The target is Tail protein X: MTQYITRQFDELDAICHRFYGRTQGTVETVMAVNRDLSDLMPILPQGLVIELPDLPQPEATETLRIWST

The starting antibody Fv, numbered sequentially along each chain, is: VH: EVQLVESGGGLVQPGGSLRLSCAASGFTVSDYMMHWVRQAPGKGLEWVGWIHPSFDETNYADSVKGRFTISADTSKNTAYLQMNSLRAEDTAVYYCARINSPTAYFVSEQLALAYWGQGTLVTVSS VL: DIQMTQSPSSLSASVGDRVTITCRASQDVRYLLAWYQQKPGKAPKLLIYSADKLQSGVPSRFSGSGSGTDFTLTISSLQPEDFATYYCQQSYSGPWTFGQGTKVEIK

Co-folded model of the target and the binder:
């Protein structure tokens, strides 16, 4: 299980985008693993440890990444 | 071998300032989150704050916020605690400590204070 | 801030006894809890991290358990060198607060 220590002004969708390469299908799963996040959003407090579960790479994500470049 | 050596403690009057140093060896200070923890005589441990040198971010206990500043100098491999507006209740042994794992953008280990210095005594007295 | 409350504040036990110390967090800290031992005049020493993982070089008579808000440090057979004060600390959210400590005295 990968962990992330939040920086000042972090938002969960940006963290997910940086770690997973996408926000689709990630933010909800990370919120489920990190049950208290919804009370702290949208701007997370500095120094909070977030669990980042392993998620499968969807095939649509590869197509989207090519289109996005 | 990982070592941490604090220095700079001493006697200071209320309202004074003092800078503590934490000289590190066996690792690069910019790769790890560094913490300061204090212990008043006969009392328990109190977390003071941390610095994440890779990102220049700090966090502090409410009891010291606005008066204490944690910094690091990578060229000297040293962390610092600048203490201003000192009060009698700041009298304590001050420890620096390092977490168990290097702090990258993402980590795969738990965060606990695995390495500690010997401490340096700060006495704030009239 | 997340408050950490230890029980008991002190205890006396004989060599060979099983000793249990508890730590309660005011909020869910998952498994992000550490235990430290401190002997008089010395810096604290990490015993347990991630609630139940033994730090390298720590004797196997020490173990930790718990998650969420309730945590336990156990010494399975108390030795004379285990006379010390023990602290828990959460590392889930800054500030990374310590418990008030539990002093273990050998009878």
């Amino acid at each position: 299980m990968t962990q992330y220590i939040t920086r000042q002004f972090d938002e969960l969708d940006a963290i997910c985008h940086r770690f997973y390469g996408r926000t689709q299908g990630t933010v909800e799963t990370v919120m489920a693993v990190n049950r208290d996040l919804s009370d702290l959003m949208p701007i997370l407090p500095q120094g909070l440890v977030i669990e980042l579960p392993d998620l499968p790479q969807p095939e649509a994500t590869e197509t989207l990444r090519i289109w996005s470049t | 071998e990982v070592q941490l050596v604090e220095s700079g403690g001493g006697l200071v009057q209320p309202g004074g300032s003092l800078r503590l140093s934490c000289a590190a060896s066996g690792f690069t200070v910019s790769d790890y989150m560094m913490h300061w923890v204090r212990q008043a005589p006969g009392k328990g441990l109190e977390w003071v704050g941390w610095i994440h040198p890779s990102f220049d971010e700090t966090n502090y206990a409410d009891s010291v916020k606005g008066r204490f500043t944690i910094s690091a100098d990578t060229s000297k491999n040293t962390a610092y605690l600048q203490m201003n507006s000192l009060r009698a209740e700041d009298t304590a042994v001050y420890y620096c400590a390092r977490i168990n794992s290097p702090t990258a953008y993402f980590v795969s280990e738990q965060l606990a204070l695995a390495y500690w210095g010997q401490g340096t005594l700060v006495t704030v007295s009239s | 801030d997340i408050q950490m409350t230890q029980s008991p504040s002190s205890l006396s036990a004989s060599v060979g006894d099983r000793v249990t110390i508890t730590c309660r967090a005011s909020q869910d800290v998952r498994y992000l809890l550490a235990w430290y031992q401190q002997k008089p005049g010395k810096a604290p020493k990490l015993l347990i991290y991630s609630a139940d993982k033994l730090q390298s070089g720590v004797p196997s008579r020490f173990s930790g358990s718990g998650s969420g808000t309730d945590f336990t440090l156990t010494i399975s057979s108390l030795q004379p060198e285990d006379f010390a004060t023990y602290y828990c600390q959460q590392s889930y959210s800054g500030p990374w607060t310590f418990g008030q400590g539990t002093k273990v005295e050998i009878k």

All structures and binding changes here are a computer model's predictions, not measurements.

What does heavy E57S with light Y92F do to the starting design?

Result: Predicted affinity falls. Heavy E57, in CDR-H2, lies against target R7 and hydrogen bonds to Q46 and the Q8 backbone, a reach serine probably lacks. Light Y92, in CDR-L3, rests on target L48 and pairs backbones with V49; phenylalanine removes only its hydroxyl. The new design has no reliable pose, so its contacts are unknown.

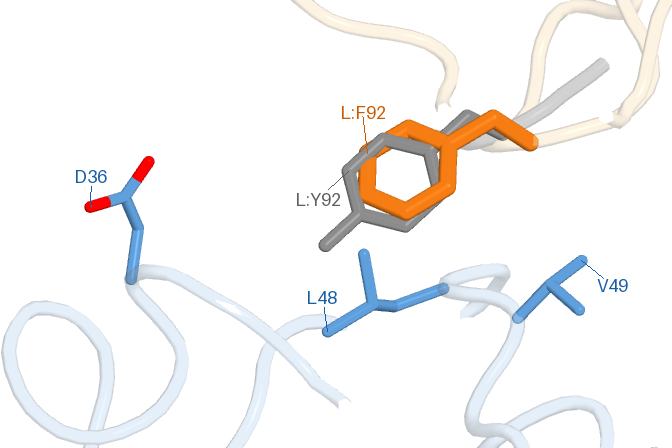
Light Y92F near target D36, L48 and V49, with the old side chain gray, the new one orange and the target blue. Only one of the repeated predictions is pictured each time, with dashes for its possible hydrogen bonds; the text goes by what most predictions agree on, which may be fewer bonds.

How does heavy T58Y/T103I/S108D with light D28S fare?

Result: This is a predicted loss. Heavy T58 bonds to target Q46 through its backbone, heavy S108 grazes target M1, and the other positions make no lasting contact. The model cannot place this design confidently, and the old contacts do not explain why.

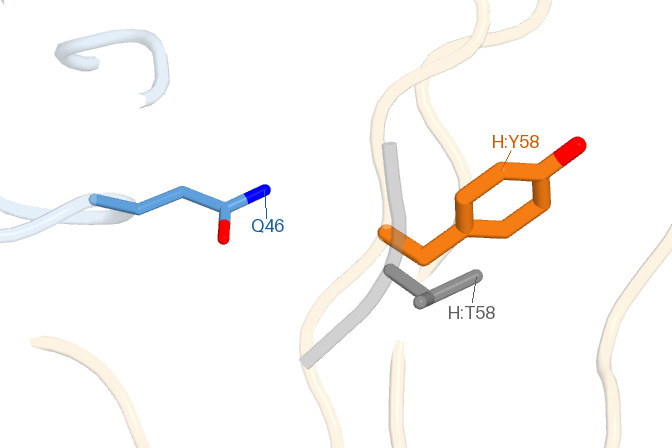
Heavy T58Y beside target Q46.

What comes of heavy F55E/N59Y/S108W/L111N?

Result: Predicted affinity drops. Heavy F55 leans on target R7, and heavy L111 covers target I5 and V49. Making both polar may sacrifice nonpolar contact, while positions 59 and 108 gain bulk where they only skimmed the target. The resulting pose is uncertain.

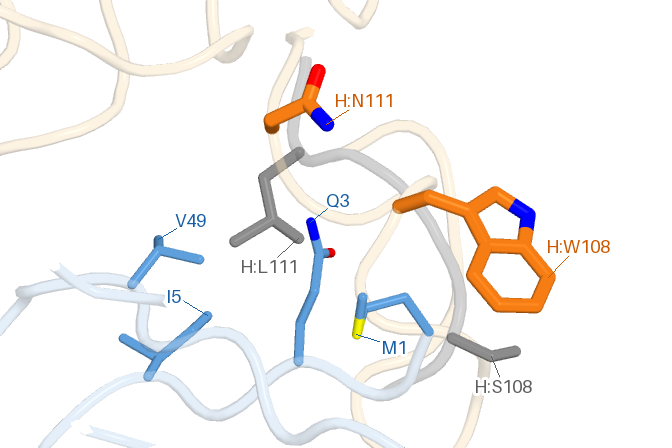
Heavy S108W/L111N laid onto the earlier pose, with target M1, Q3, I5 and V49.

And heavy M33Y/N59A?

Result: Predicted affinity rises, and this design becomes the incumbent, the best so far and the base for further mutations. Heavy Y33, in CDR-H1, meets target I5 as methionine did, while heavy A59, like asparagine, only brushes target Q46. A broad, rigid ring may cover the isoleucine better, though neither mutation is tested alone.

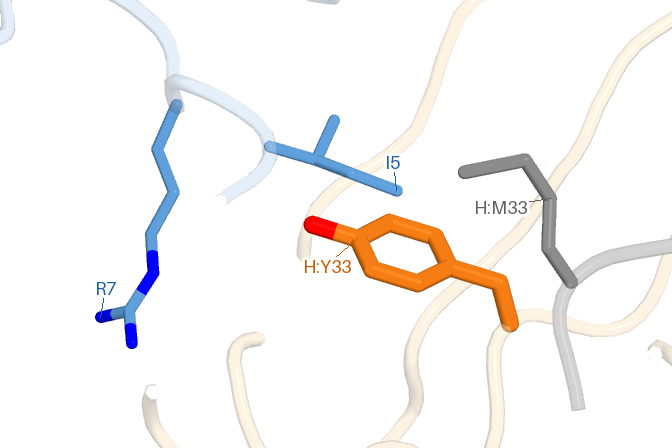
Heavy M33Y with target I5 and R7.

What happens with heavy Y33D/E109D?

Result: The predicted loss is large, with no dependable pose. Aspartate replaces the ring over target I5 with a short, charged group, probably a poor partner for a hydrocarbon side chain. Heavy E109, which keeps its charge but shortens, had only glancing contact with target M1 and Q3.

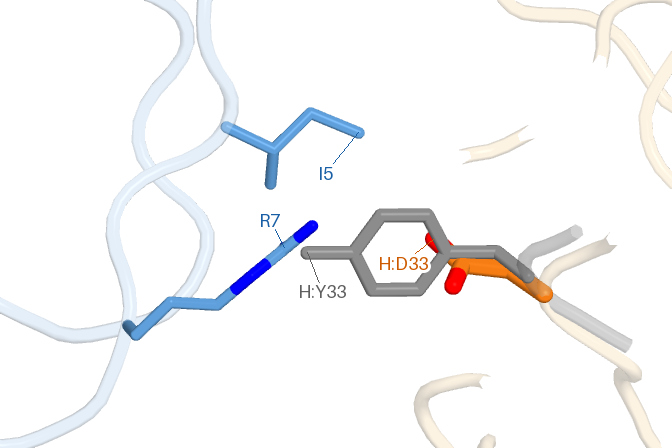
Heavy Y33D with target I5 and R7.

Where does heavy A59S/L111D lead?

Result: It leads to a predicted loss and an unsettled pose. Heavy L111, in CDR-H3, sits against target V49 in the incumbent, where a carboxylate could be costly to bury. Both designs with a polar residue here lose, though each carries other mutations, in this case a small one near target Q46.

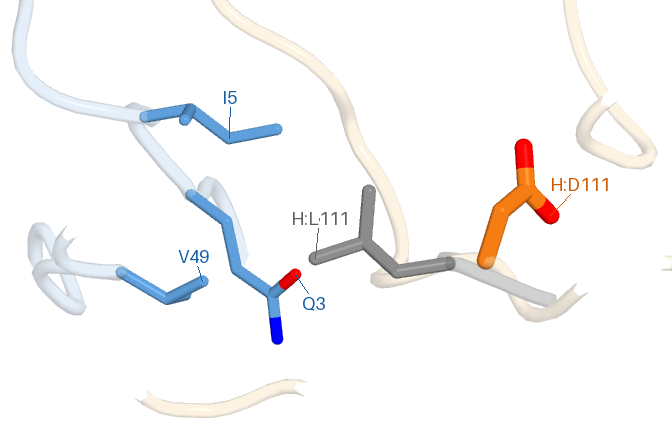
Heavy L111D with target Q3, I5 and V49.

What is the effect of heavy E57H/F106E?

Result: Predicted affinity goes down. Heavy F106 nestles among target Y4, R18 and F19. Glutamate could in principle pair with the arginine, but offers the aromatic residues little. Histidine may also fail to reproduce heavy E57's bonds to target Q8 and Q46. No trustworthy pose emerges to check either idea.

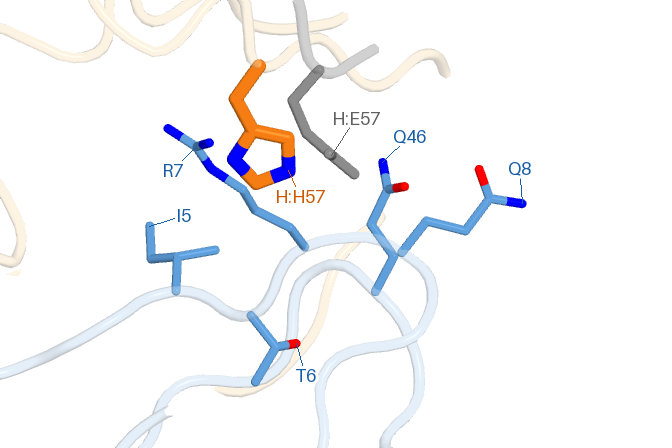
Heavy E57H with target I5, T6, R7, Q8 and Q46.

How does heavy E57Y/F106W with light Y92R/S93Y compare?

Result: A predicted gain makes this the incumbent. Heavy Y57 stays against target R7 and Q46, trading glutamate's hydrogen bonds for ones to the T6 and G47 backbone. Heavy W106 keeps phenylalanine's partners and also reaches target L52. Light R92 retains the backbone pairing with target V49 and adds a salt bridge to D36. Light Y93 bonds to that aspartate too and takes over contact with target L48.

Elsewhere, heavy V107 gains target I5, while heavy F55 leaves target R7 and heavy Y105 no longer rests on target R18. Fuller aromatic coverage and a matched charge plausibly help, but the credit cannot be divided.

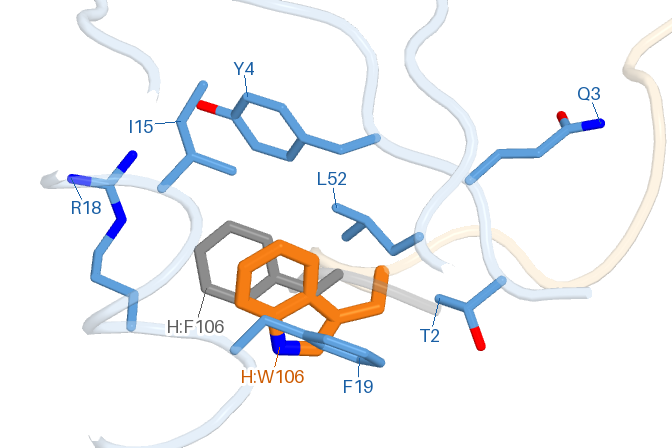
Heavy F106W among target Y4, I15, R18, F19 and L52.

What about heavy E109L with light R30V?

Result: Predicted affinity falls sharply. Heavy L109 gains contact with target I5 and a backbone hydrogen bond to Q3, though heavy V107 loses I5. Light R30, in CDR-L1, bonded to the target V33 backbone and lay against E51; valine does neither. Losing that long, positive side chain may outweigh the contacts gained here and elsewhere.

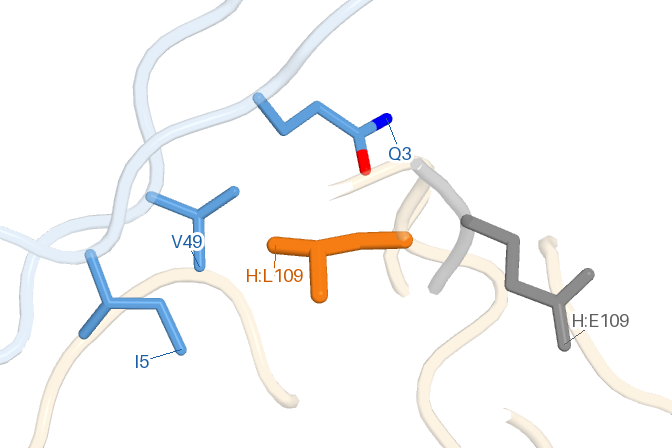
Heavy E109L with target Q3, I5 and V49.

How does heavy S108I with light R30K/Y93F/G94Y turn out?

Result: There is a large predicted loss, and the pose is unresolved. Lysine keeps light R30's charge but not its hydrogen-bonding geometry, and phenylalanine lacks the hydroxyl light Y93 offers target D36. Light G94 pairs backbones with target G47, a close approach that tyrosine may crowd. Heavy S108 was marginal to the interface. Any of these mutations could contribute.

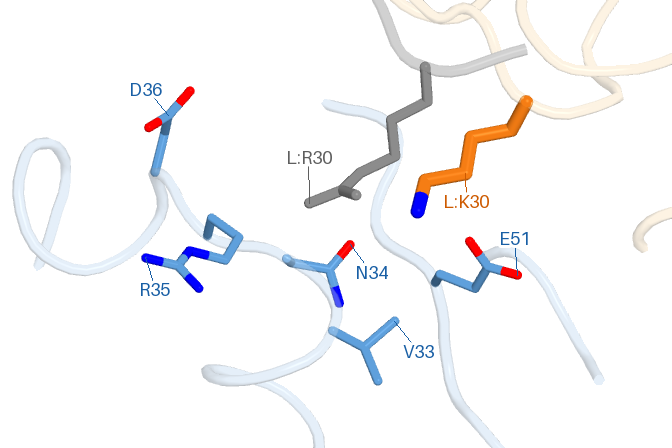
Light R30K near target V33, D36 and E51.

What follows from heavy Y57S with light R92Y?

Result: Predicted affinity drops steeply. Heavy S57 merely grazes target Q46, giving up R7 and the bonds to the T6 and G47 backbone. Light Y92 keeps the pairing with target V49 and regains L48, but loses the D36 salt bridge. Heavy Y105 also loses its bond to target Y4. Some earlier side-chain contacts return, apparently without making up for these polar interactions.

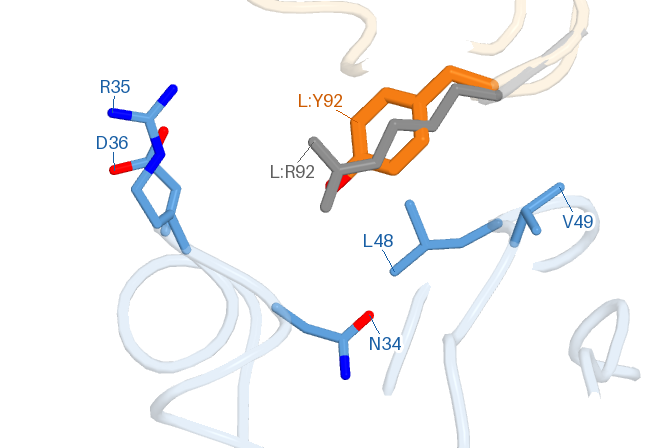
Light R92Y with target D36, L48 and V49.

What does heavy Y33L/S108M do?

Result: The predicted loss is large, and the model settles on no pose. Leucine is nonpolar like target I5, so hydrophobicity alone may not suffice at heavy 33; tyrosine's shape could matter. Methionine at heavy 108, near target M1, may instead be responsible.

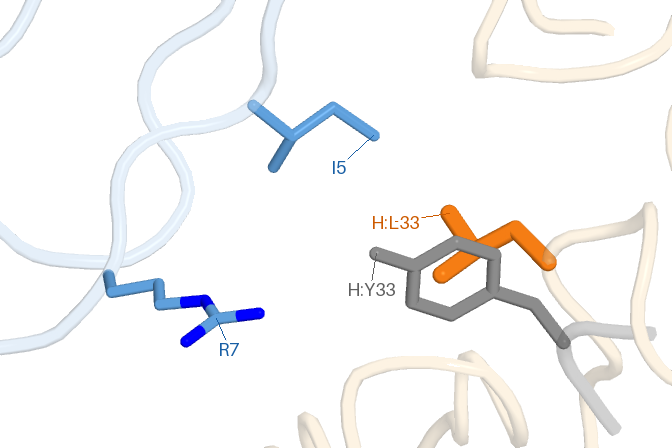
Heavy Y33L with target I5 and R7.

How does heavy A59N/V107I perform?

Result: Predicted affinity is about level, and the incumbent stays. Heavy I107 repeats valine's backbone pairing with target Q3 and its contact with Q3 and I5. Heavy N59 skims target G47 as well as Q46, and heavy W106 reaches target I15, with no evident net benefit.

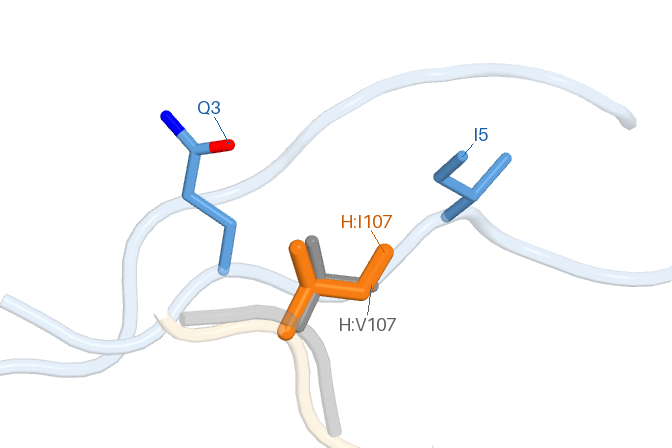
Heavy V107I with target Q3 and I5.

And heavy A59N/Q110P?

Result: Predicted affinity rises, giving a new incumbent. Heavy N59 now sits firmly against target Q46, while heavy P110, like glutamine, only brushes target Q3. Since A59N brought no gain alongside V107I, proline may be helping by stiffening CDR-H3, although it is not tested alone.

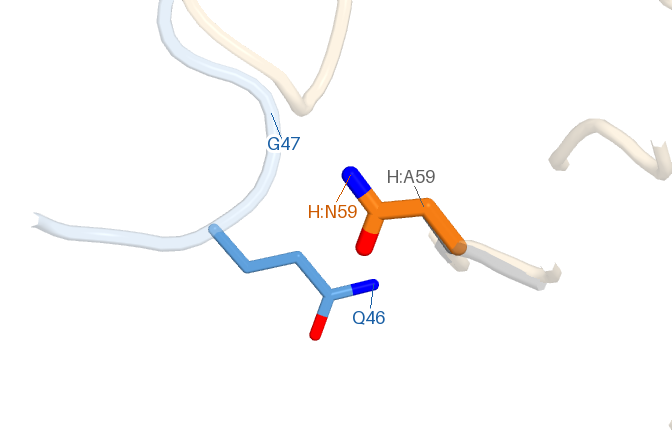
Heavy A59N beside target Q46 and G47.

What comes of heavy V107I with light S91G?

Result: Predicted affinity hardly moves, so neither mutation is kept. Heavy 107 holds the same contacts with target Q3 and I5, and light 91 stays at the fringe of target V49. Heavy Y57 picks up target I5 to no clear advantage.

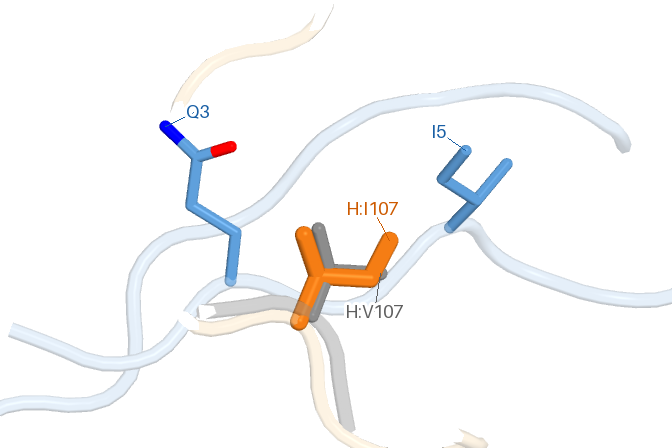
Heavy V107I against target Q3 and I5.

How does heavy V107I/L113I fare?

Result: Predicted affinity is essentially unchanged, and the incumbent stands. Heavy I107 again mimics valine, and heavy 113 has no steady partner either way. Heavy Y57 and W106 reach target I5 and I15 respectively, and light D28 no longer sits near the like-charged target D36, yet no gain follows.

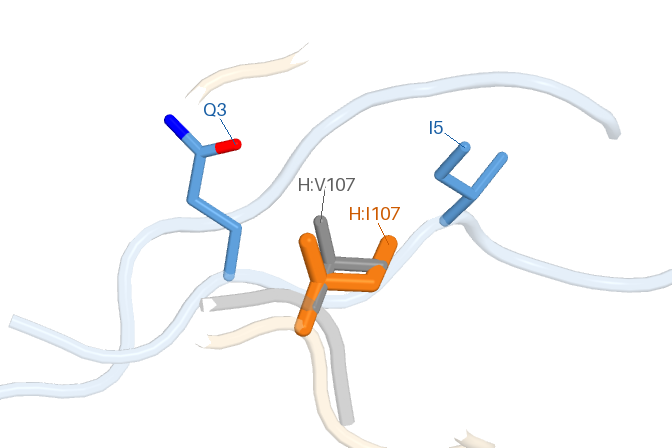
Heavy V107I next to target Q3 and I5.

The best design carries heavy M33Y/E57Y/F106W/Q110P and light Y92R/S93Y, with heavy 59 back to asparagine. Its predicted affinity is far above the start's, and its modelled interface is moderately confident.

Its sequence is: VH: EVQLVESGGGLVQPGGSLRLSCAASGFTVSDYYMHWVRQAPGKGLEWVGWIHPSFDYTNYADSVKGRFTISADTSKNTAYLQMNSLRAEDTAVYYCARINSPTAYWVSEPLALAYWGQGTLVTVSS VL: DIQMTQSPSSLSASVGDRVTITCRASQDVRYLLAWYQQKPGKAPKLLIYSADKLQSGVPSRFSGSGSGTDFTLTISSLQPEDFATYYCQQSRYGPWTFGQGTKVEIK

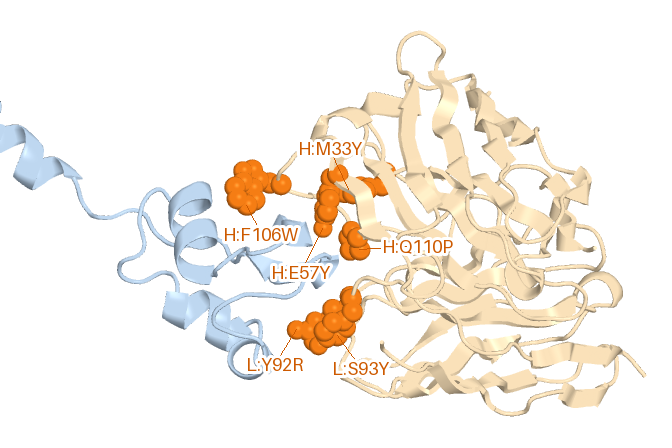
The final complex, with the target pale blue, the binder pale orange and side chains that differ from the start as orange spheres.

Against this target, the predictions favor aromatic side chains on the heavy chain: Y33 and W50 over target I5, Y57 along target R7 and Q46, Y105 bonding to target Y4 and R18, and W106 among target Y4, R18, F19 and L52. Valine or isoleucine serves at heavy 107, and proline at heavy 110 accompanies a predicted gain.

On the light chain, they favor arginines facing acids, R30 at target E51 and R92 at target D36. Light Y31 hydrogen bonds to target Q3 and E51, while light L32 and Y93 cover target V49 and L48. Backbone pairings persist from start to finish, joining heavy 107 to target Q3, light 92 to target V49 and light G94 to target G47.

The predictions disfavor designs with acids at heavy 33, 106 or 111, leucine at heavy 33, serine or histidine at heavy 57, replacements for heavy S108 or either light arginine, or bulk at light 94. Because every design combines mutations, these preferences for single positions remain inferences.